Interviewer: What surface does this nanobody cover on MraZ, a cell division protein from Streptococcus sanguinis?

The target: MSNFIETFQERMRANRQLLIDDAVNRERQNCIFISAKMLLEAKVDEEKIVLLLQKYWDLRPSEVRDYINFTKNRG

The starting binder: EVQLVESGGGLVQAGGSLGLSCSASGLTIKYNRMGWYRQAPGKQREFVARILFFGSTKYADTVKGRFTISRDNAKNTVYLQMNSLKPEDTAVYYCSSKYPGGDTYWGQGTLVTVSS

Predicted structure:
Amino acid sequence: MSNFIETFQERMRANRQLLIDDAVNRERQNCIFISAKMLLEAKVDEEKIVLLLQKYWDLRPSEVRDYINFTKNRG
Amino acid sequence: EVQLVESGGGLVQAGGSLGLSCSASGLTIKYNRMGWYRQAPGKQREFVARILFFGSTKYADTVKGRFTISRDNAKNTVYLQMNSLKPEDTAVYYCSSKYPGGDTYWGQGTLVTVSS
């Protein structure tokens, strides 16, 4: 069995994994924005939104505020 | 294997400038929070700067106006431009990468020494 074929297959698998990870991380970002948007539309107090997003997404408060501001500006 | 490799550290005179870079392999930085932290001898690791995937930045008060974080997703690299350096900036600088809602990865660090 060729060592070259095994090395090529390993490289292709690694590239595929990077693409999958990238797509998963993109969708996680979308979920954070959707969560922020839902809470803003529901008129939840912003300090409570910060606590909820921090808790469920393991974000620091300044990060959550940046997500909230970005969500507001996106419309 | 995930690796974050910092480079650009060295010895610089007070008032000088230094640019750090952090190259990532085994992960794509595009959707991650990227950050810089530093640790001086005998002190706890402290926050320096971070950049969110949509470009929003935050800096420690001690470095605002002097340091700039940026990212180049095509090169899978994050940068820290350090201007007007002070002896108090002497530290090992660490790059970090955090997946959205996930784990944080750290580099090995690069030493910056600022002499008066």

Designer: A mostly helical one, with an aromatic patch at F33, Y67 and F70 beside acidic E63 and D66, and a polar stretch from D22 to Q29. Numbering is sequential along each chain, not an antibody scheme. Every structure and change in binding here is computed, not measured.

Interviewer: Each round alters the best binder so far, the template. Do T57->Y and P100->H tighten or loosen the modelled complex?

Designer: They loosen it greatly. The binder's CDR3 P100 rests against target N25, R28 and Q29, while its CDR2 T57 grazes D66. Both replacements add bulk, but without a reliable pose neither can be singled out.

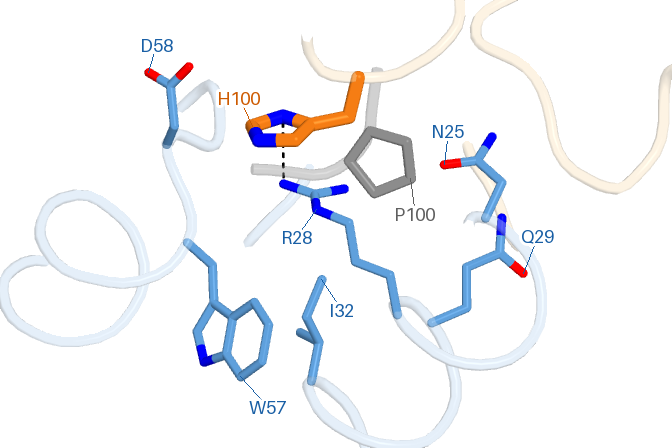
P100->H near target N25, R28 and Q29, with old side chains gray, new ones orange and target residues blue. Here and below, any dashes link polar atoms that lie close in one sampled model; only those that persist from model to model count as bonds in the text.

Interviewer: Would N32->T with F54->L be preferred over the template?

Designer: No, the template is predicted to bind far better. Binder N32 only brushes target N25, but F54 in CDR2 nestles among F33, D66, Y67 and F70. Leucine may not fill that aromatic patch, though the variant's placement is uncertain.

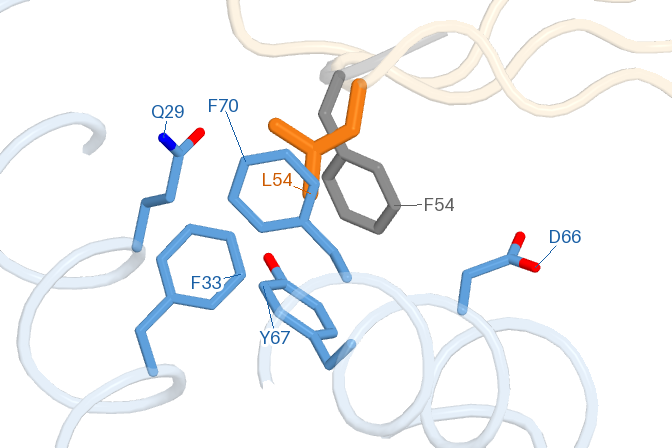
F54->L beside target F33, D66, Y67 and F70.

Interviewer: Would L52->I, F54->Q and K58->R outcompete the template?

Designer: No, they are expected to lose badly, with no dependable pose. Binder L52 lies against target E63 and D66, and K58 against S62. Those replacements are conservative, so I suspect polar glutamine in the aromatic patch.

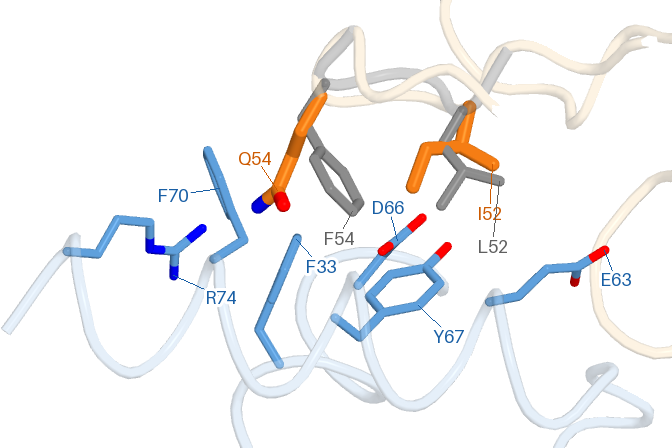
F54->Q and L52->I, overlaid on the template's pose, near target F33, E63, D66 and Y67.

Interviewer: What do L27->V and L52->W do to the complex?

Designer: They loosen it sharply in the model, leaving its geometry unresolved. The binder's CDR1 L27 hardly reaches target L18. Tryptophan may be too large for the space L52 occupies beside E63 and D66.

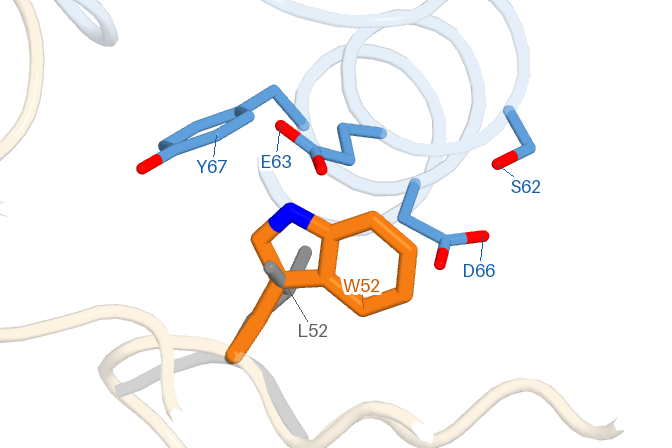
L52->W, overlaid on the template's pose, near target E63 and D66.

Interviewer: Is a variant with N32->A, R33->K and Y99->H preferable?

Designer: Yes, it is predicted to bind better and becomes the template. In the binder's CDR1, K33 keeps the salt bridge to target E63, sits closer against it, and sheds arginine's proximity to positively charged R60. In CDR3, H99 adds a hydrogen bond to N25, which tyrosine only leaned on. A32 makes no lasting contact. Binder P100 trades N25 for I32 and W57, and K98 fits less snugly against D58 but keeps its salt bridge. Better polar pairing may explain the gain, though the three replacements share the credit.

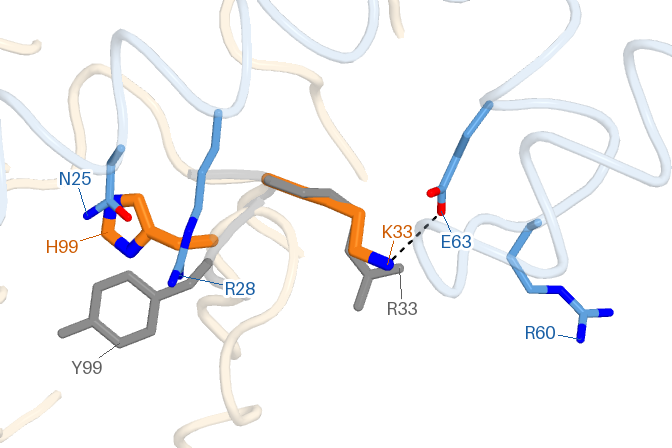
R33->K and Y99->H with target N25, R28, R60 and E63.

Interviewer: Could Y31->F with H99->Y outcompete this new template?

Designer: No, it would plausibly lose in the model. Binder F31 keeps tyrosine's contacts with target D22, N25, R26 and Q29, including the backbone hydrogen bond to Q29. Y99 gives up the hydrogen bond to N25, a likely cost, although the missing hydroxyl at 31 could also matter.

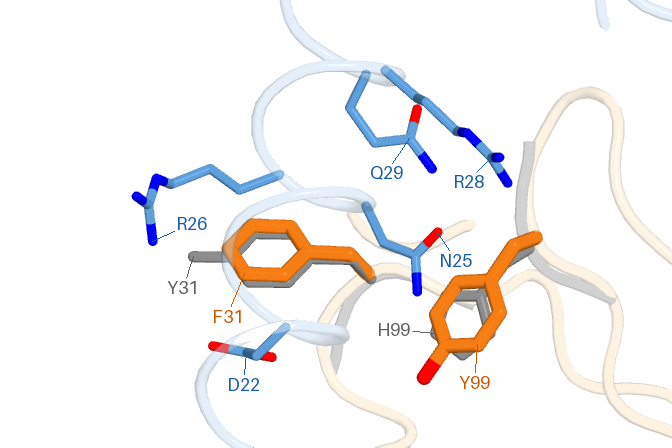
Y31->F and H99->Y near target D22, N25, R26 and Q29.

Interviewer: Do G26->L and G101->Q tighten or loosen things?

Designer: The computed complex is much looser, with no settled pose. Binder G26 skims target L18, and G101 skims R28 and W57. Such light contacts don't explain the loss.

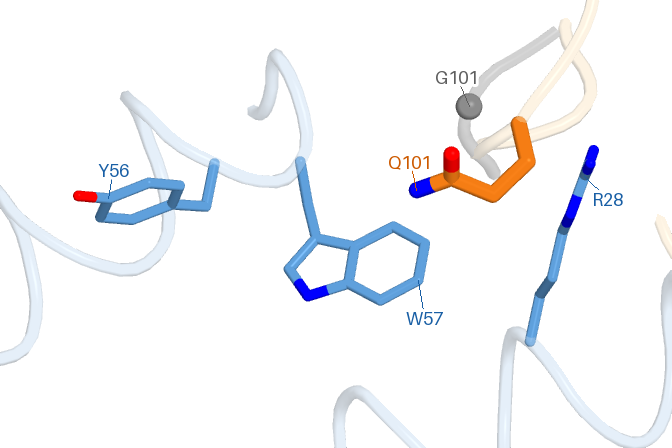
G101->Q, overlaid on the template's pose, near target R28, Y56 and W57.

Interviewer: Would Y31->Q with P100->V be preferred?

Designer: No, predicted binding is weaker. Binder Q31 keeps the backbone bond to target Q29 but no longer lies against D22 or Q29. V100 keeps a backbone bond to R28 and contact with I32, yet loses proline's close fit with R28, Q29 and W57. Binder K98 also loses its salt bridge to D58. The two rings seem to supply surface that these replacements cannot.

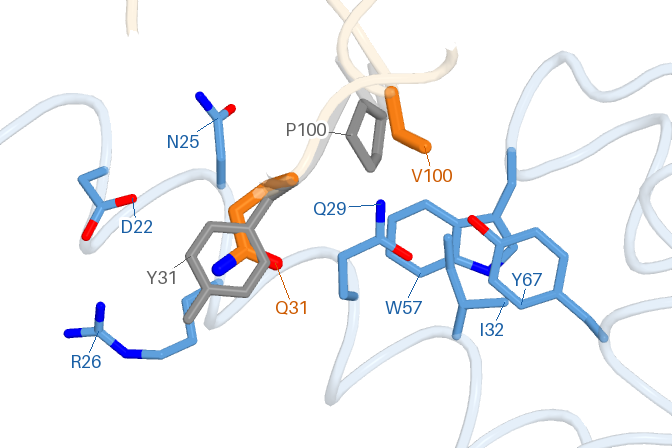
P100->V and Y31->Q near target D22, Q29, I32 and W57.

Interviewer: Can F54->G with K98->F outcompete the template?

Designer: No, it is expected to lose heavily, and cannot be placed reliably. Glycine leaves no side chain for the target's aromatic patch, and phenylalanine has no charge to pair with target D58. Either could be costly.

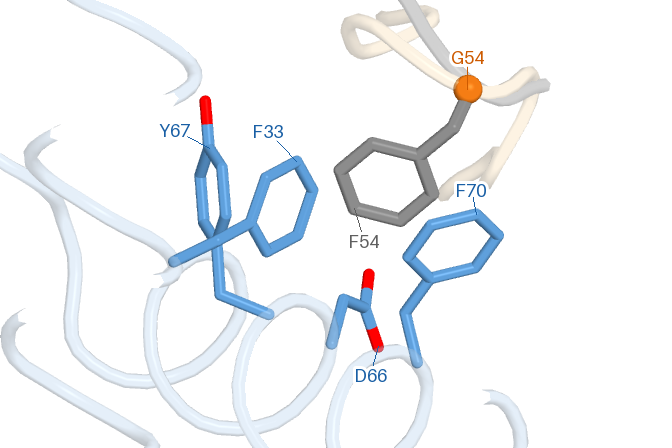
F54->G, overlaid on the template's pose, beside target F33, D66, Y67 and F70.

Interviewer: How do F53->L, F54->R and S56->D affect the complex?

Designer: They loosen it drastically in the prediction, and no clear pose emerges. Binder F53 covers target Q29 and F33, and S56 hydrogen-bonds to D66. The variant removes both CDR2 phenylalanine rings and sets an acid beside D66, which probably repels it.

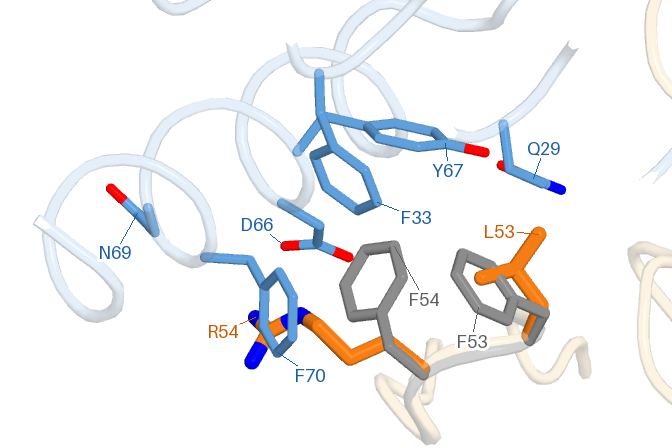
F54->R and F53->L, overlaid on the template's pose, near target Q29, F33, Y67 and F70.

Interviewer: Would you prefer G26->F, Y31->Q and R50->K?

Designer: No, the template is predicted to bind far better. The binder's CDR2 R50 hydrogen-bonds to target S62 and forms a salt bridge with D66, and shorter lysine may not manage both. The Y31 ring goes too, and G26 gains bulk near L18. An uncertain pose leaves the cause open.

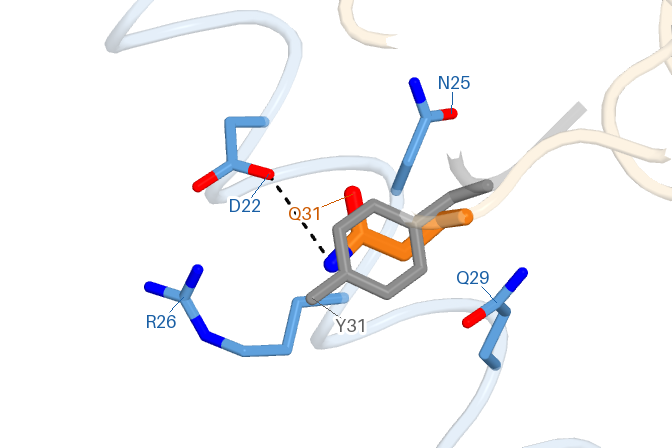
Y31->Q beside target D22, N25, R26 and Q29.

Interviewer: Would L27->F, Y31->F and G102->E outcompete the template?

Designer: No, they are expected to lose by a wide margin. Binder F27 still grazes target L18, and F31 keeps its partners. E102 forms a salt bridge with R28, which glycine hardly reached, and G101 gains a backbone bond to W57, while P100 loses its close fit with R28. These contacts don't explain so large a drop.

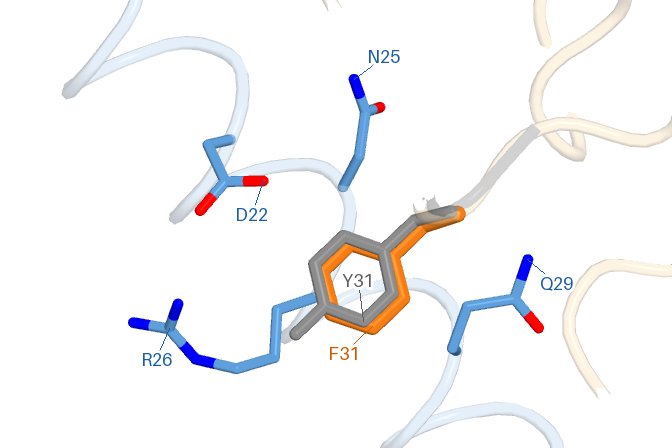
Y31->F beside target D22, N25, R26 and Q29.

Interviewer: Is the complex tighter or looser with F54->V, S56->N and H99->L?

Designer: Far looser in the model, with no trustworthy pose. Valine offers the aromatic patch less surface, asparagine may not reproduce serine's bond to target D66, and leucine's side chain cannot hydrogen-bond to N25.

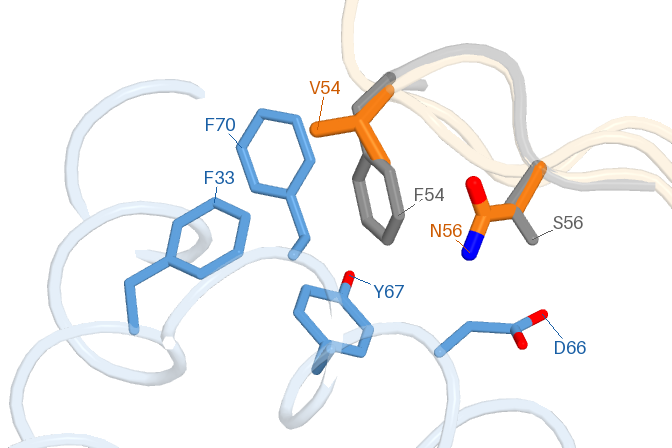
F54->V and S56->N, overlaid on the template's pose, near target F33, D66, Y67 and F70.

Interviewer: Are T28->V, L52->Y and F53->I preferable to the template?

Designer: No, predicted binding is much weaker and the placement unclear. The binder's CDR1 T28 lightly touches target D22, and valine lacks its hydroxyl. Tyrosine may crowd E63 and D66, while isoleucine removes the ring against Q29 and F33.

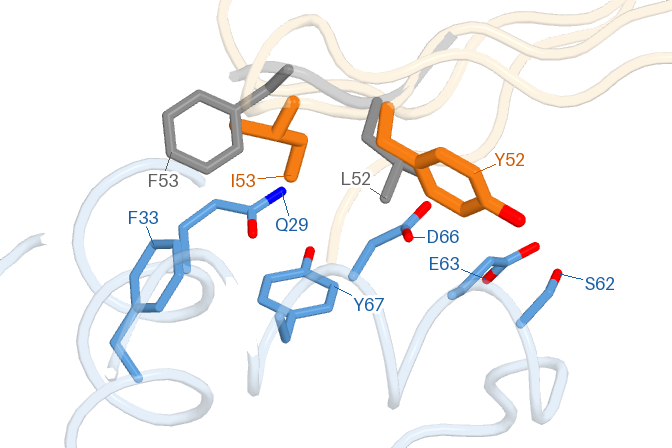
L52->Y and F53->I, overlaid on the template's pose, near target Q29, F33, E63 and D66.

Interviewer: Could R50->K, L52->T and F53->V win the competition?

Designer: No, they are expected to fall far behind. Binder K50 loses the bonds to target S62 and D66 and merely brushes R60. T52 only grazes D66, and V53 grazes Q29 and Y67. Binder S56 lets go of D66, Y31 loses its bond to Q29, and K33 nears the like charge of R60. New contacts from binder T28 to D21 and P100 to L59 suggest the nanobody shifts as CDR2 loses its hold.

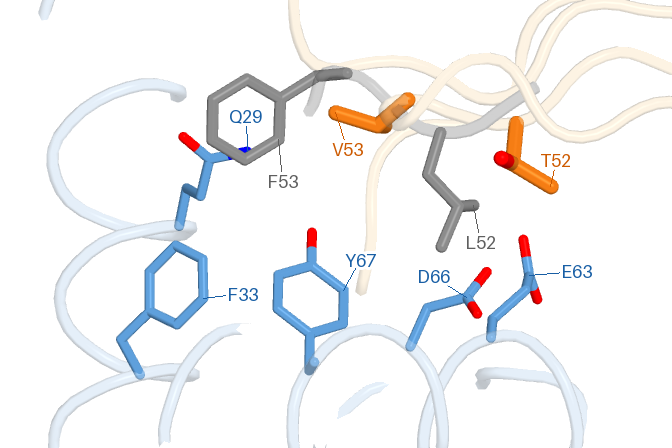
F53->V and L52->T near target Q29, F33, E63, D66 and Y67.

Interviewer: Do T28->S and G101->L tighten or loosen the complex?

Designer: They tighten the modelled complex, and this becomes the template. Binder S28 hydrogen-bonds to target D22, which threonine only brushed. L101 settles against W57, which glycine scarcely reached, while P100 gives up that contact. Leucine plausibly suits the tryptophan's hydrophobic face, but either replacement could carry the gain.

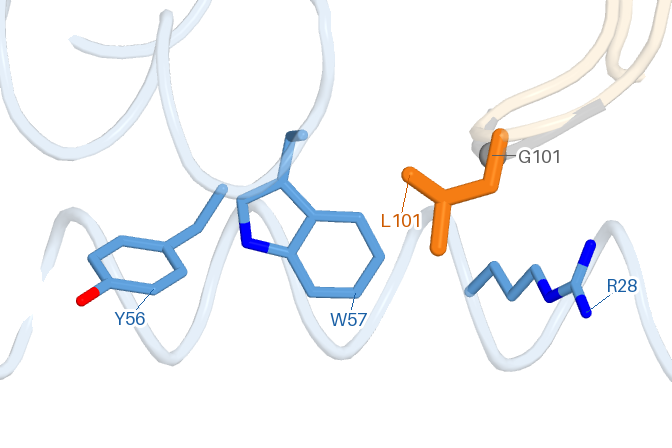
G101->L beside target R28, Y56 and W57.

Interviewer: Would L52->H with P100->S be preferred over that?

Designer: No, the template is predicted to bind far better, and the variant has no convincing pose. Histidine may fit poorly against target E63 and D66. Serine gives up proline's rigidity and probably some contact with R28, Q29 and I32.

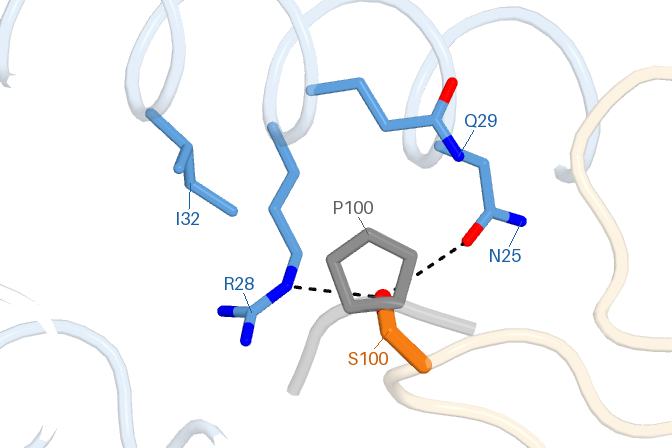
P100->S near target N25, R28, Q29 and I32.

Interviewer: Would F54->D with L101->F outcompete the template?

Designer: No, it is expected to lose badly. Aspartate brings a negative charge to the target's aromatic patch, next to acidic D66. Phenylalanine might still suit W57, but this pairing, without a reliable pose, cannot tell us.

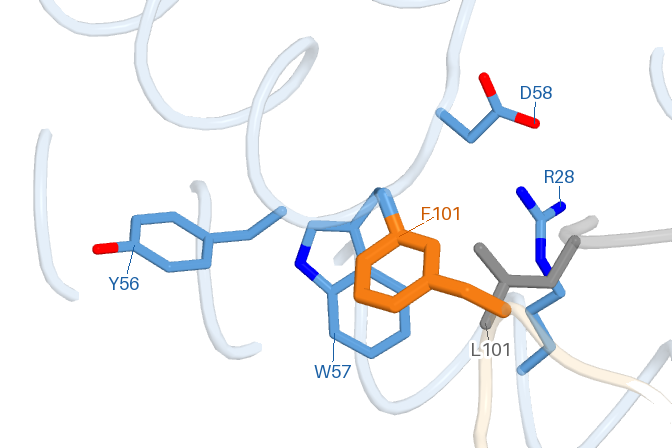
L101->F near target R28, Y56, W57 and D58.

Interviewer: Which design comes out best overall?

Designer: The one carrying T28->S, N32->A, R33->K, Y99->H and G101->L. It is predicted to bind far better than the starting nanobody, with a confidently modelled interface.

Its sequence: EVQLVESGGGLVQAGGSLGLSCSASGLSIKYAKMGWYRQAPGKQREFVARILFFGSTKYADTVKGRFTISRDNAKNTVYLQMNSLKPEDTAVYYCSSKHPLGDTYWGQGTLVTVSS

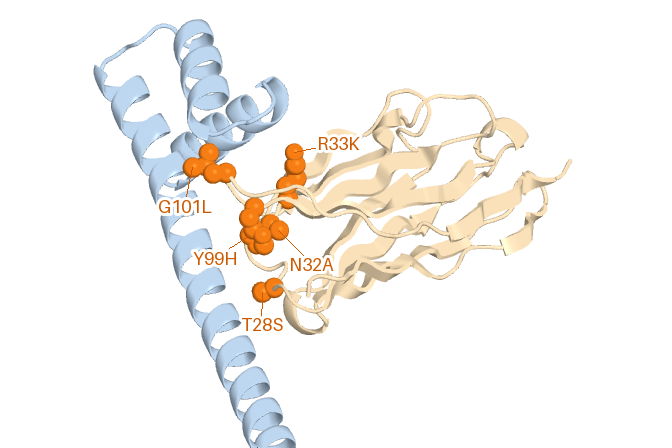
The whole final complex, with the target pale blue, the binder pale orange and side chains that differ from the start as orange spheres.

Interviewer: So what does this target want from a binder?

Designer: The predictions favor keeping CDR2 intact: binder F53 and F54 against the target's aromatic patch, medium-sized L52 against E63 and D66, and R50 and S56 bonding to D66. They favor positive side chains, binder K33 and K98, opposite target E63 and D58. Along the polar stretch, they favor binder Y31 and P100 for close fit, with S28 and H99 hydrogen-bonding to target D22 and N25. Hydrophobic binder L101 covers target W57.

They disfavor losing the CDR2 rings, replacing binder L52 or P100, and placing acids near target D66, and they show that an extra salt bridge guarantees nothing. Since replacements always come in groups here, each preference for a single position remains an inference.